User: The target is the HTH-type transcriptional repressor YtrA.

Target sequence (residues unprefixed): MLLDTSGMKPIYIQIAEWIEAEILNGNFLPHDKVYSQYTLADMFTINPATAAKGLTLLAEEDILYSKRGLGKFVTPEAKEIIMDRRKNQTLKQLLEDVVIEAEQLKVDEQELMQLLQETIAKRKGRK

Starting antibody Fv (heavy chain H:, light chain L:, each numbered sequentially): VH: QVQLVQSGAEVKKPGASVKVSCKAFGYNFTKRTIHWVRQAPGQGLEWVGWILPDSGSANYAQKFQGRVTMTRDTSISTAYMELSRLRSDDTAVYYCARKDNMEPPKFIWGQGTMVTVSS VL: DIQMTQSPSSVSASVGDRVTIACRASESISDLLNWYQQRPGKAPQLLIYAADNLKSGVPSRFSGSGSGTDFTLTINSLQPEDFATYYCQQNYSYPLTFGGGTKLEIK

Computed backbone of the complex, before any changes:
Amino acid sequence: MLLDTSGMKPIYIQIAEWIEAEILNGNFLPHDKVYSQYTLADMFTINPATAAKGLTLLAEEDILYSKRGLGKFVTPEAKEIIMDRRKNQTLKQLLEDVVIEAEQLKVDEQELMQLLQETIAKRKGRK
Amino acid sequence: QVQLVQSGAEVKKPGASVKVSCKAFGYNFTKRTIHWVRQAPGQGLEWVGWILPDSGSANYAQKFQGRVTMTRDTSISTAYMELSRLRSDDTAVYYCARKDNMEPPKFIWGQGTMVTVSS
Amino acid sequence: DIQMTQSPSSVSASVGDRVTIACRASESISDLLNWYQQRPGKAPQLLIYAADNLKSGVPSRFSGSGSGTDFTLTINSLQPEDFATYYCQQNYSYPLTFGGGTKLEIK
């Protein structure tokens, strides 16, 4: 993987996402030790503090766990958490696009909720 | 301080359902898994399942598949466990617990909710 | 599923005694084993996590050891407040499983 240095996404987020992808692909299994901040820093030519921030993010999200002085390891729930987030990510982006369009068209919150309810009902009626 | 506060004791008849609540304090509720564990009187501890509060997705121990439903309300930082088609051997204290994967992994427990199932 | 076998199921001891409780996993769980103390009518309280790490505030007379499949909890110089039930729990894979418990009774 090559890091995007354009500023669109923080480097530490990209490191976290790379580790998540390695977990999904089976390259890190439950309880495997992931790369240290220093190894990641060497691999990607980044500041070790930036790599550490990516690792800490994953630990805060229950994807990694820490052993004092030994590094970070894959949790047994990691793959399920990552998969669950991916399932919902497209929906969140579509909802954001809907809200942005509604704001531009001056559709207020009450009207937007009504449109959503009508859309849901229409879908149920076509089954 | 991280704290989990559970709803009060329940008495139910066989065949009914029970819904236990677990309100979380002192952390971002959506960031950590919530687990449920039970203990029958005079018996050991038994894991029931877990929920991901952000999405509401849940995983249940095989023994409880089809009878347990775990949900949450993120607006009030509260997790729920509902157990249906109750039997007398479902009489137990039900605990919620939050997993903490920082240095090293451990659980933080609620105070427990006694559920009694009797005819 | 990982079975946790705890022994003995009960032990009678006197204040000042040394007690050892064993816990065996049906397959390797690395060092991801927790020990709990439970007094009657109370929620379990964490004593030891990751096999040998004492939780803050737990007296140093408690110690844990082991890795892989065989683990022990040792209580040196029992105190009156130590008479309780003790459980081991693996935190390695789902479903999480517990030992059957060891009731420590005053002789």

Reply: All structures and binding outcomes here are computed predictions, not measurements.

User: If L:D31E is made, does binding suffer?

Reply: No, it is predicted to hold steady. Either acid at this CDR-L1 position forms a salt bridge with K67, suggesting that the extra length is tolerated. The parent stays.

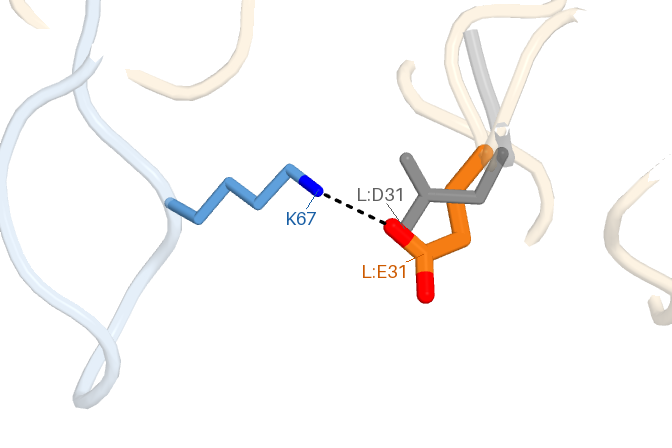
L:D31E beside target K67, with the old side chain gray, the new one orange and target residues blue. In every panel, a dashed line is a polar contact in that particular model; some don't hold up in repeat predictions, and the text doesn't count them.

User: Compared with the parent, does H:N101G with L:Y94K improve binding?

Reply: No, predicted binding declines. In the parent, H:N101 in CDR-H3 hydrogen-bonds to D62, E77 and the S66 backbone, while L:Y94 in CDR-L3 rests against P76 and E77. Glycine removes the amide and lysine replaces the ring. Either could hurt, but the candidate cannot be placed reliably on the target.

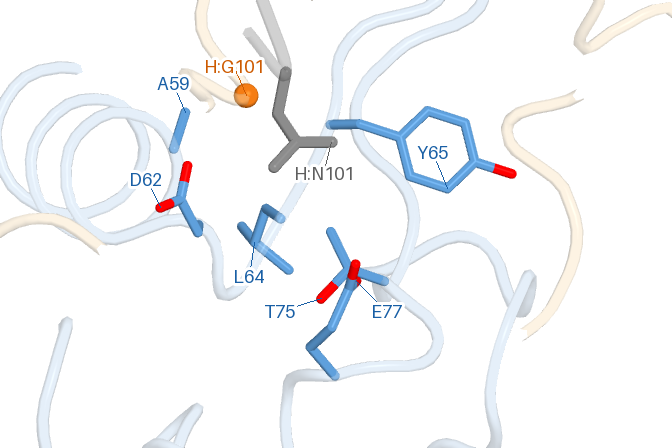
H:N101G among target D62, Y65 and E77.

User: Can I order H:K99Y without worrying about losing binding?

Reply: No, binding is expected to drop sharply. H:K99 in CDR-H3 forms a salt bridge with E77. No dependable structure emerges with tyrosine, but losing the positive charge, adding a bulky ring, or both could explain the drop.

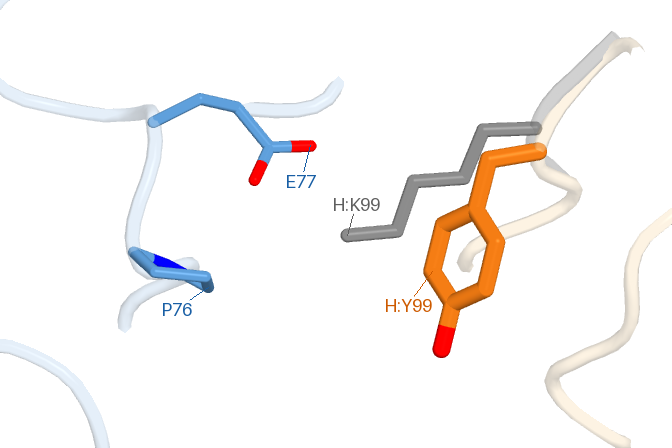
H:K99Y near target P76 and E77.

User: Is the candidate with H:S55V and L:Y94W going to bind worse?

Reply: No, about equally in the predictions. In CDR-H2, H:S55V trades a hydrogen bond to D84 for packing against R85, N88 and Q89, and neighboring H:D54 gains a salt bridge with R85. L:Y94W gives up P76 and the hydrogen bond to E77, but lies against E77 and E80. The gains and losses may cancel, and neither substitution is kept.

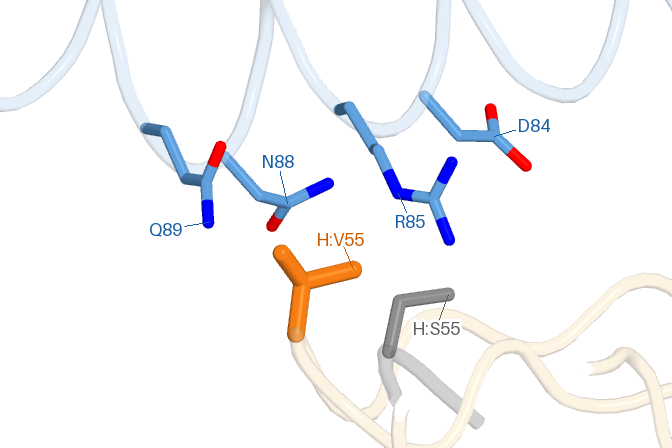
H:S55V with target D84, R85, N88 and Q89.

User: Would binding suffer with H:P105L?

Reply: Yes, predicted binding suffers. This CDR-H3 proline only grazes S66, and the leucine's placement is uncertain, so contacts do not explain the loss. Proline's restricted backbone may help shape the loop.

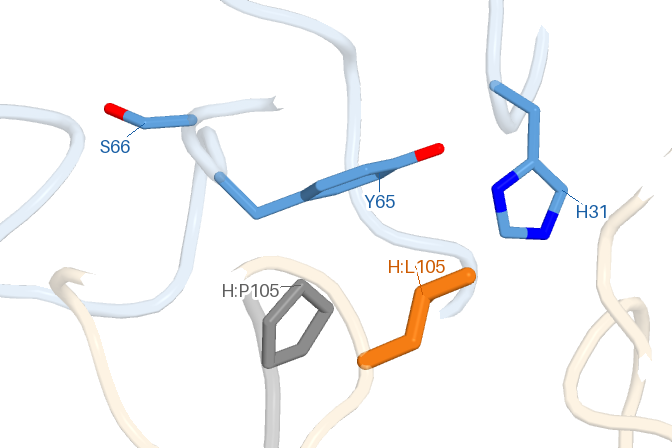
H:P105L near target H31, Y65 and S66.

User: Does combining H:K99L, H:M102S and L:Y94K improve on the parent?

Reply: No, computed binding declines steeply, with no trustworthy bound structure. Leucine cannot reproduce the H:K99 salt bridge to E77, serine shortens the CDR-H3 side chain resting on A59, and lysine removes the ring beside P76 and E77. Their separate shares are unknown.

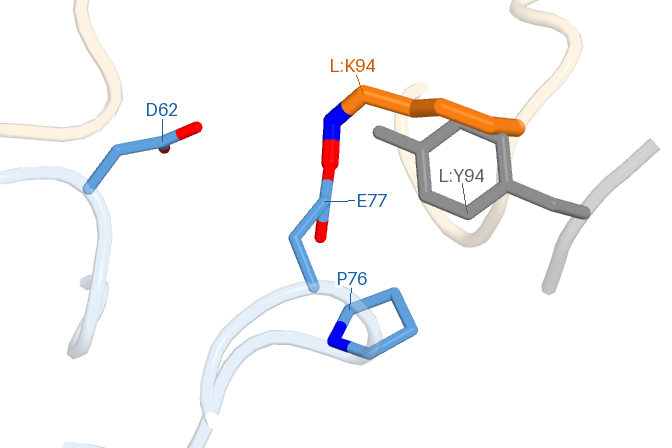
L:Y94K with target D62, P76 and E77.

User: Can I order H:S57K with L:S30D without losing binding?

Reply: Yes, binding is predicted to improve, and this becomes the parent. H:S57 in CDR-H2 only brushes D84, whereas lysine reaches E80 and forms a salt bridge. L:S30D in CDR-L1 swaps a faint contact with K67 for one with target H31. A positive charge facing an acidic helix is the likelier explanation, though neither substitution is tested alone.

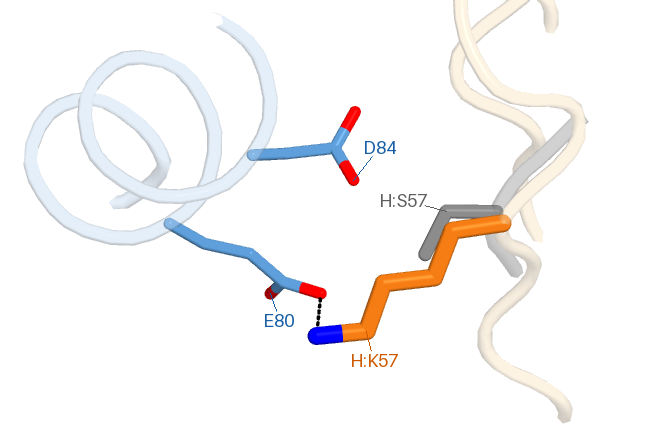
H:S57K beside target E80 and D84.

User: Is the H:M102L candidate going to bind worse?

Reply: No, it is expected to bind about equally. Like methionine in this parent, leucine sits against A59 and E60 while its backbone hydrogen-bonds to S66. Either hydrophobic side chain seems to fit, and the parent keeps methionine.

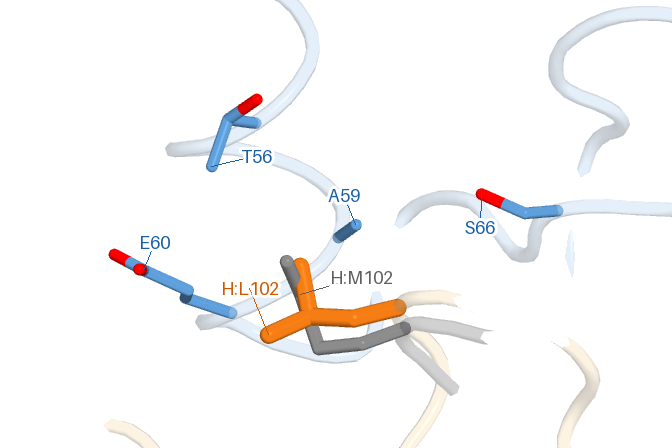
H:M102L with target T56, A59, E60 and S66.

User: If H:R32Y, L:D30E and L:Y92T are made, does binding suffer?

Reply: Yes, predicted binding suffers badly. In the parent, H:R32 in CDR-H1 hydrogen-bonds to the E60 backbone and pairs with the charge of D62. L:Y92 in CDR-L3 lies against target H31, which L:D30 only skims. Losing the arginine or the light-chain ring could be costly, but the substitutions come together and their new contacts cannot be modelled with confidence.

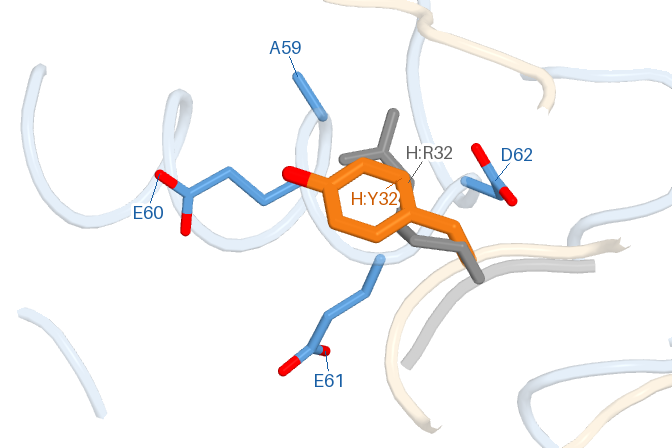
H:R32Y near target E60, E61 and D62.

User: Compared with the parent, does H:P104G improve binding?

Reply: Yes, predicted binding improves greatly, making this the new parent. The CDR-H3 proline has only glancing contact with S66 and R68. Glycine forms a backbone-to-backbone hydrogen bond with S66, and H:N101 gains packing against L64. Glycine is flexible and has the backbone NH that proline lacks, which probably helps the loop pair with this target strand.

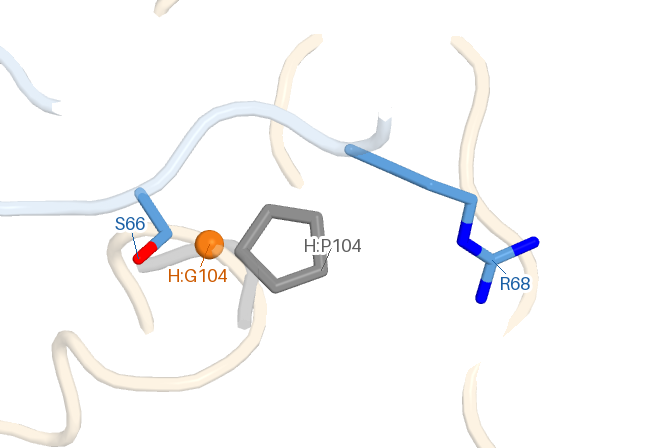
H:P104G beside target S66 and R68.

User: Can I order H:N101I with H:G104K and expect to keep binding?

Reply: No, a large drop is predicted. Both parent residues bond to the S66 backbone, and H:N101 also hydrogen-bonds to D62. Isoleucine lacks the polar amide, and lysine adds bulk where there is none. Either might disturb the pairing, though no reliable structure shows how.

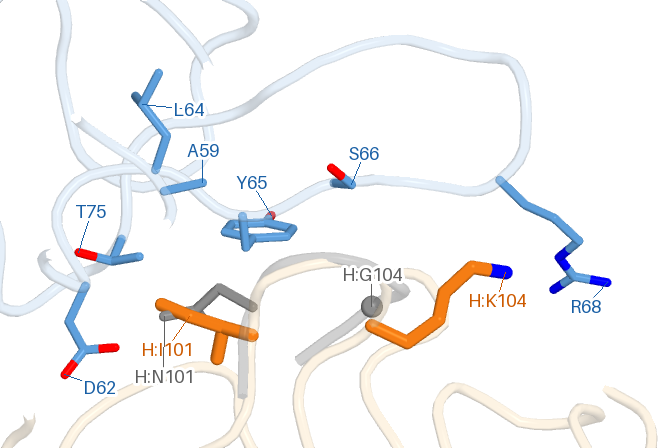
H:N101I and H:G104K with target D62, L64, Y65, S66 and R68.

User: Is the candidate with H:W50R, H:D54N and L:D31Q going to bind worse?

Reply: Yes, it is modelled as worse. In CDR-H2, H:W50R exchanges broad packing on E77, E80 and I81 for a salt bridge with E80, while H:D54N adds only faint contacts. L:D31Q loses its bridge to K67, although L:D30 takes that over. The new charge pair may not repay the lost aromatic surface, but no single substitution can be blamed.

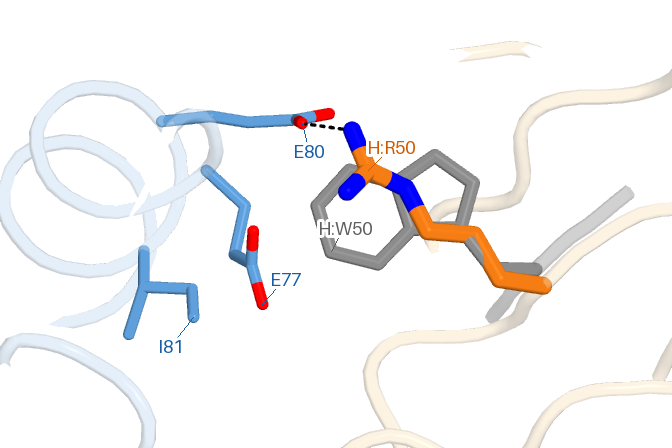
H:W50R with target E77, E80 and I81.

User: Would binding suffer with H:T33I?

Reply: No, predicted binding holds steady. This CDR-H1 position keeps its backbone hydrogen bond to D62, loses the side-chain one, and gains packing against E77 and I81. Meanwhile H:W50, H:K99 and H:N101 each lose some packing, which may offset the gain. The parent is unchanged.

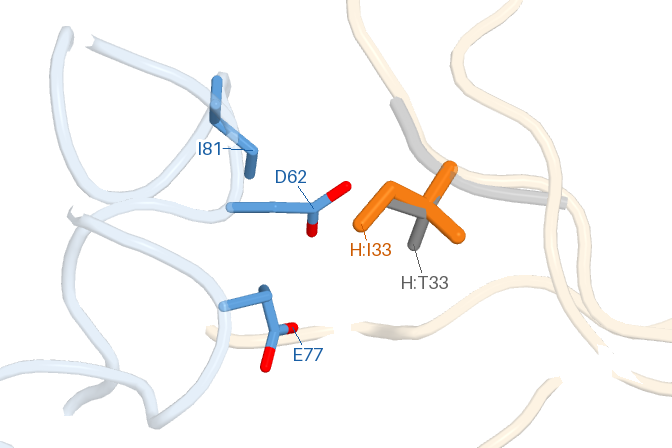
H:T33I among target D62, E77 and I81.

User: Does combining H:R32H, H:S55Q and H:M102L improve on the parent?

Reply: No, computed binding falls sharply, and the contacts do not readily explain it. Histidine keeps the bond to the E60 backbone and adds one to D62, glutamine bonds to N88 in place of D84, and leucine adds contacts with E60 and S66. Some packing on I81 and L64 disappears elsewhere. Since H:M102L alone is neutral in an earlier parent, suspicion leans toward the other two substitutions.

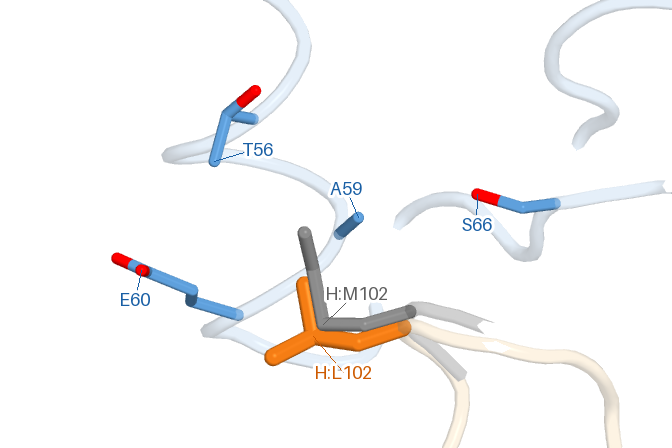
H:M102L near target T56, A59, E60 and S66.

User: Can I order H:T33I, H:M102L and H:K106Y together without losing binding?

Reply: Yes, binding is expected to improve, and all three are kept. H:I33 trades a side-chain hydrogen bond for packing against D62, E77 and I81. H:L102 extends its contact from A59 to T56 and E60, and its backbone bonds to S66. Neither H:K106 nor H:Y106 in CDR-H3 makes lasting contact with the target. The first two substitutions are neutral separately, so the gain may come from their combination or an indirect effect of the tyrosine.

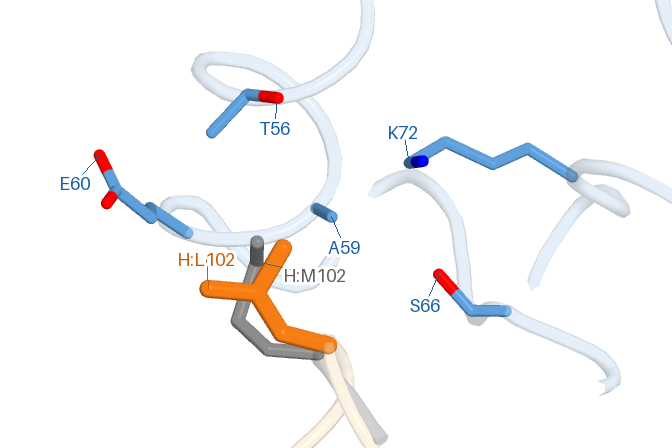
H:M102L with target T56, A59, E60, S66 and K72.

User: Which design is best overall?

Reply: That last candidate, which is predicted to bind far better than the start. It carries H:T33I, H:S57K, H:M102L, H:P104G, H:K106Y and L:S30D.

Its sequence: VH: QVQLVQSGAEVKKPGASVKVSCKAFGYNFTKRIIHWVRQAPGQGLEWVGWILPDSGKANYAQKFQGRVTMTRDTSISTAYMELSRLRSDDTAVYYCARKDNLEGPYFIWGQGTMVTVSS VL: DIQMTQSPSSVSASVGDRVTIACRASESIDDLLNWYQQRPGKAPQLLIYAADNLKSGVPSRFSGSGSGTDFTLTINSLQPEDFATYYCQQNYSYPLTFGGGTKLEIK

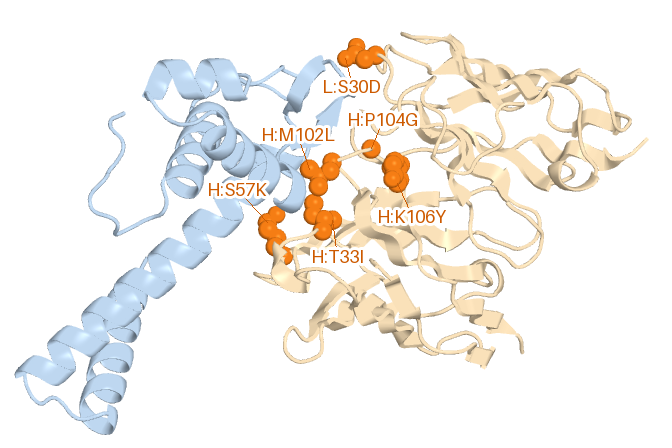
The final complex, with the target pale blue, the binder pale orange and side chains that differ from the start as orange spheres.

User: What does this target want from a binder?

Reply: The predictions favor positive side chains facing its acidic helices: H:K99 at E77, H:K57 at E80 and H:R32 beside E60. Along the strand at S66, they favor backbone pairing by CDR-H3, with polar H:N101 also reaching D62. H:P104G is the clearest single gain, although its own bond to S66 is not evident in the final complex, while neighboring H:P105 fares better as proline than leucine.

Around these, the favored design sets aromatic rings against the target, with H:W50 on E80, L:Y92 on target H31 and L:Y94 on P76 and E77. Hydrophobic H:I33 and H:L102 lie against the helices, and acidic L:D31 meets K67.

The predictions argue most directly against H:K99Y and H:P105L. Replacing H:R32, H:W50 or H:N101 also looks risky, though that evidence comes only from combined substitutions.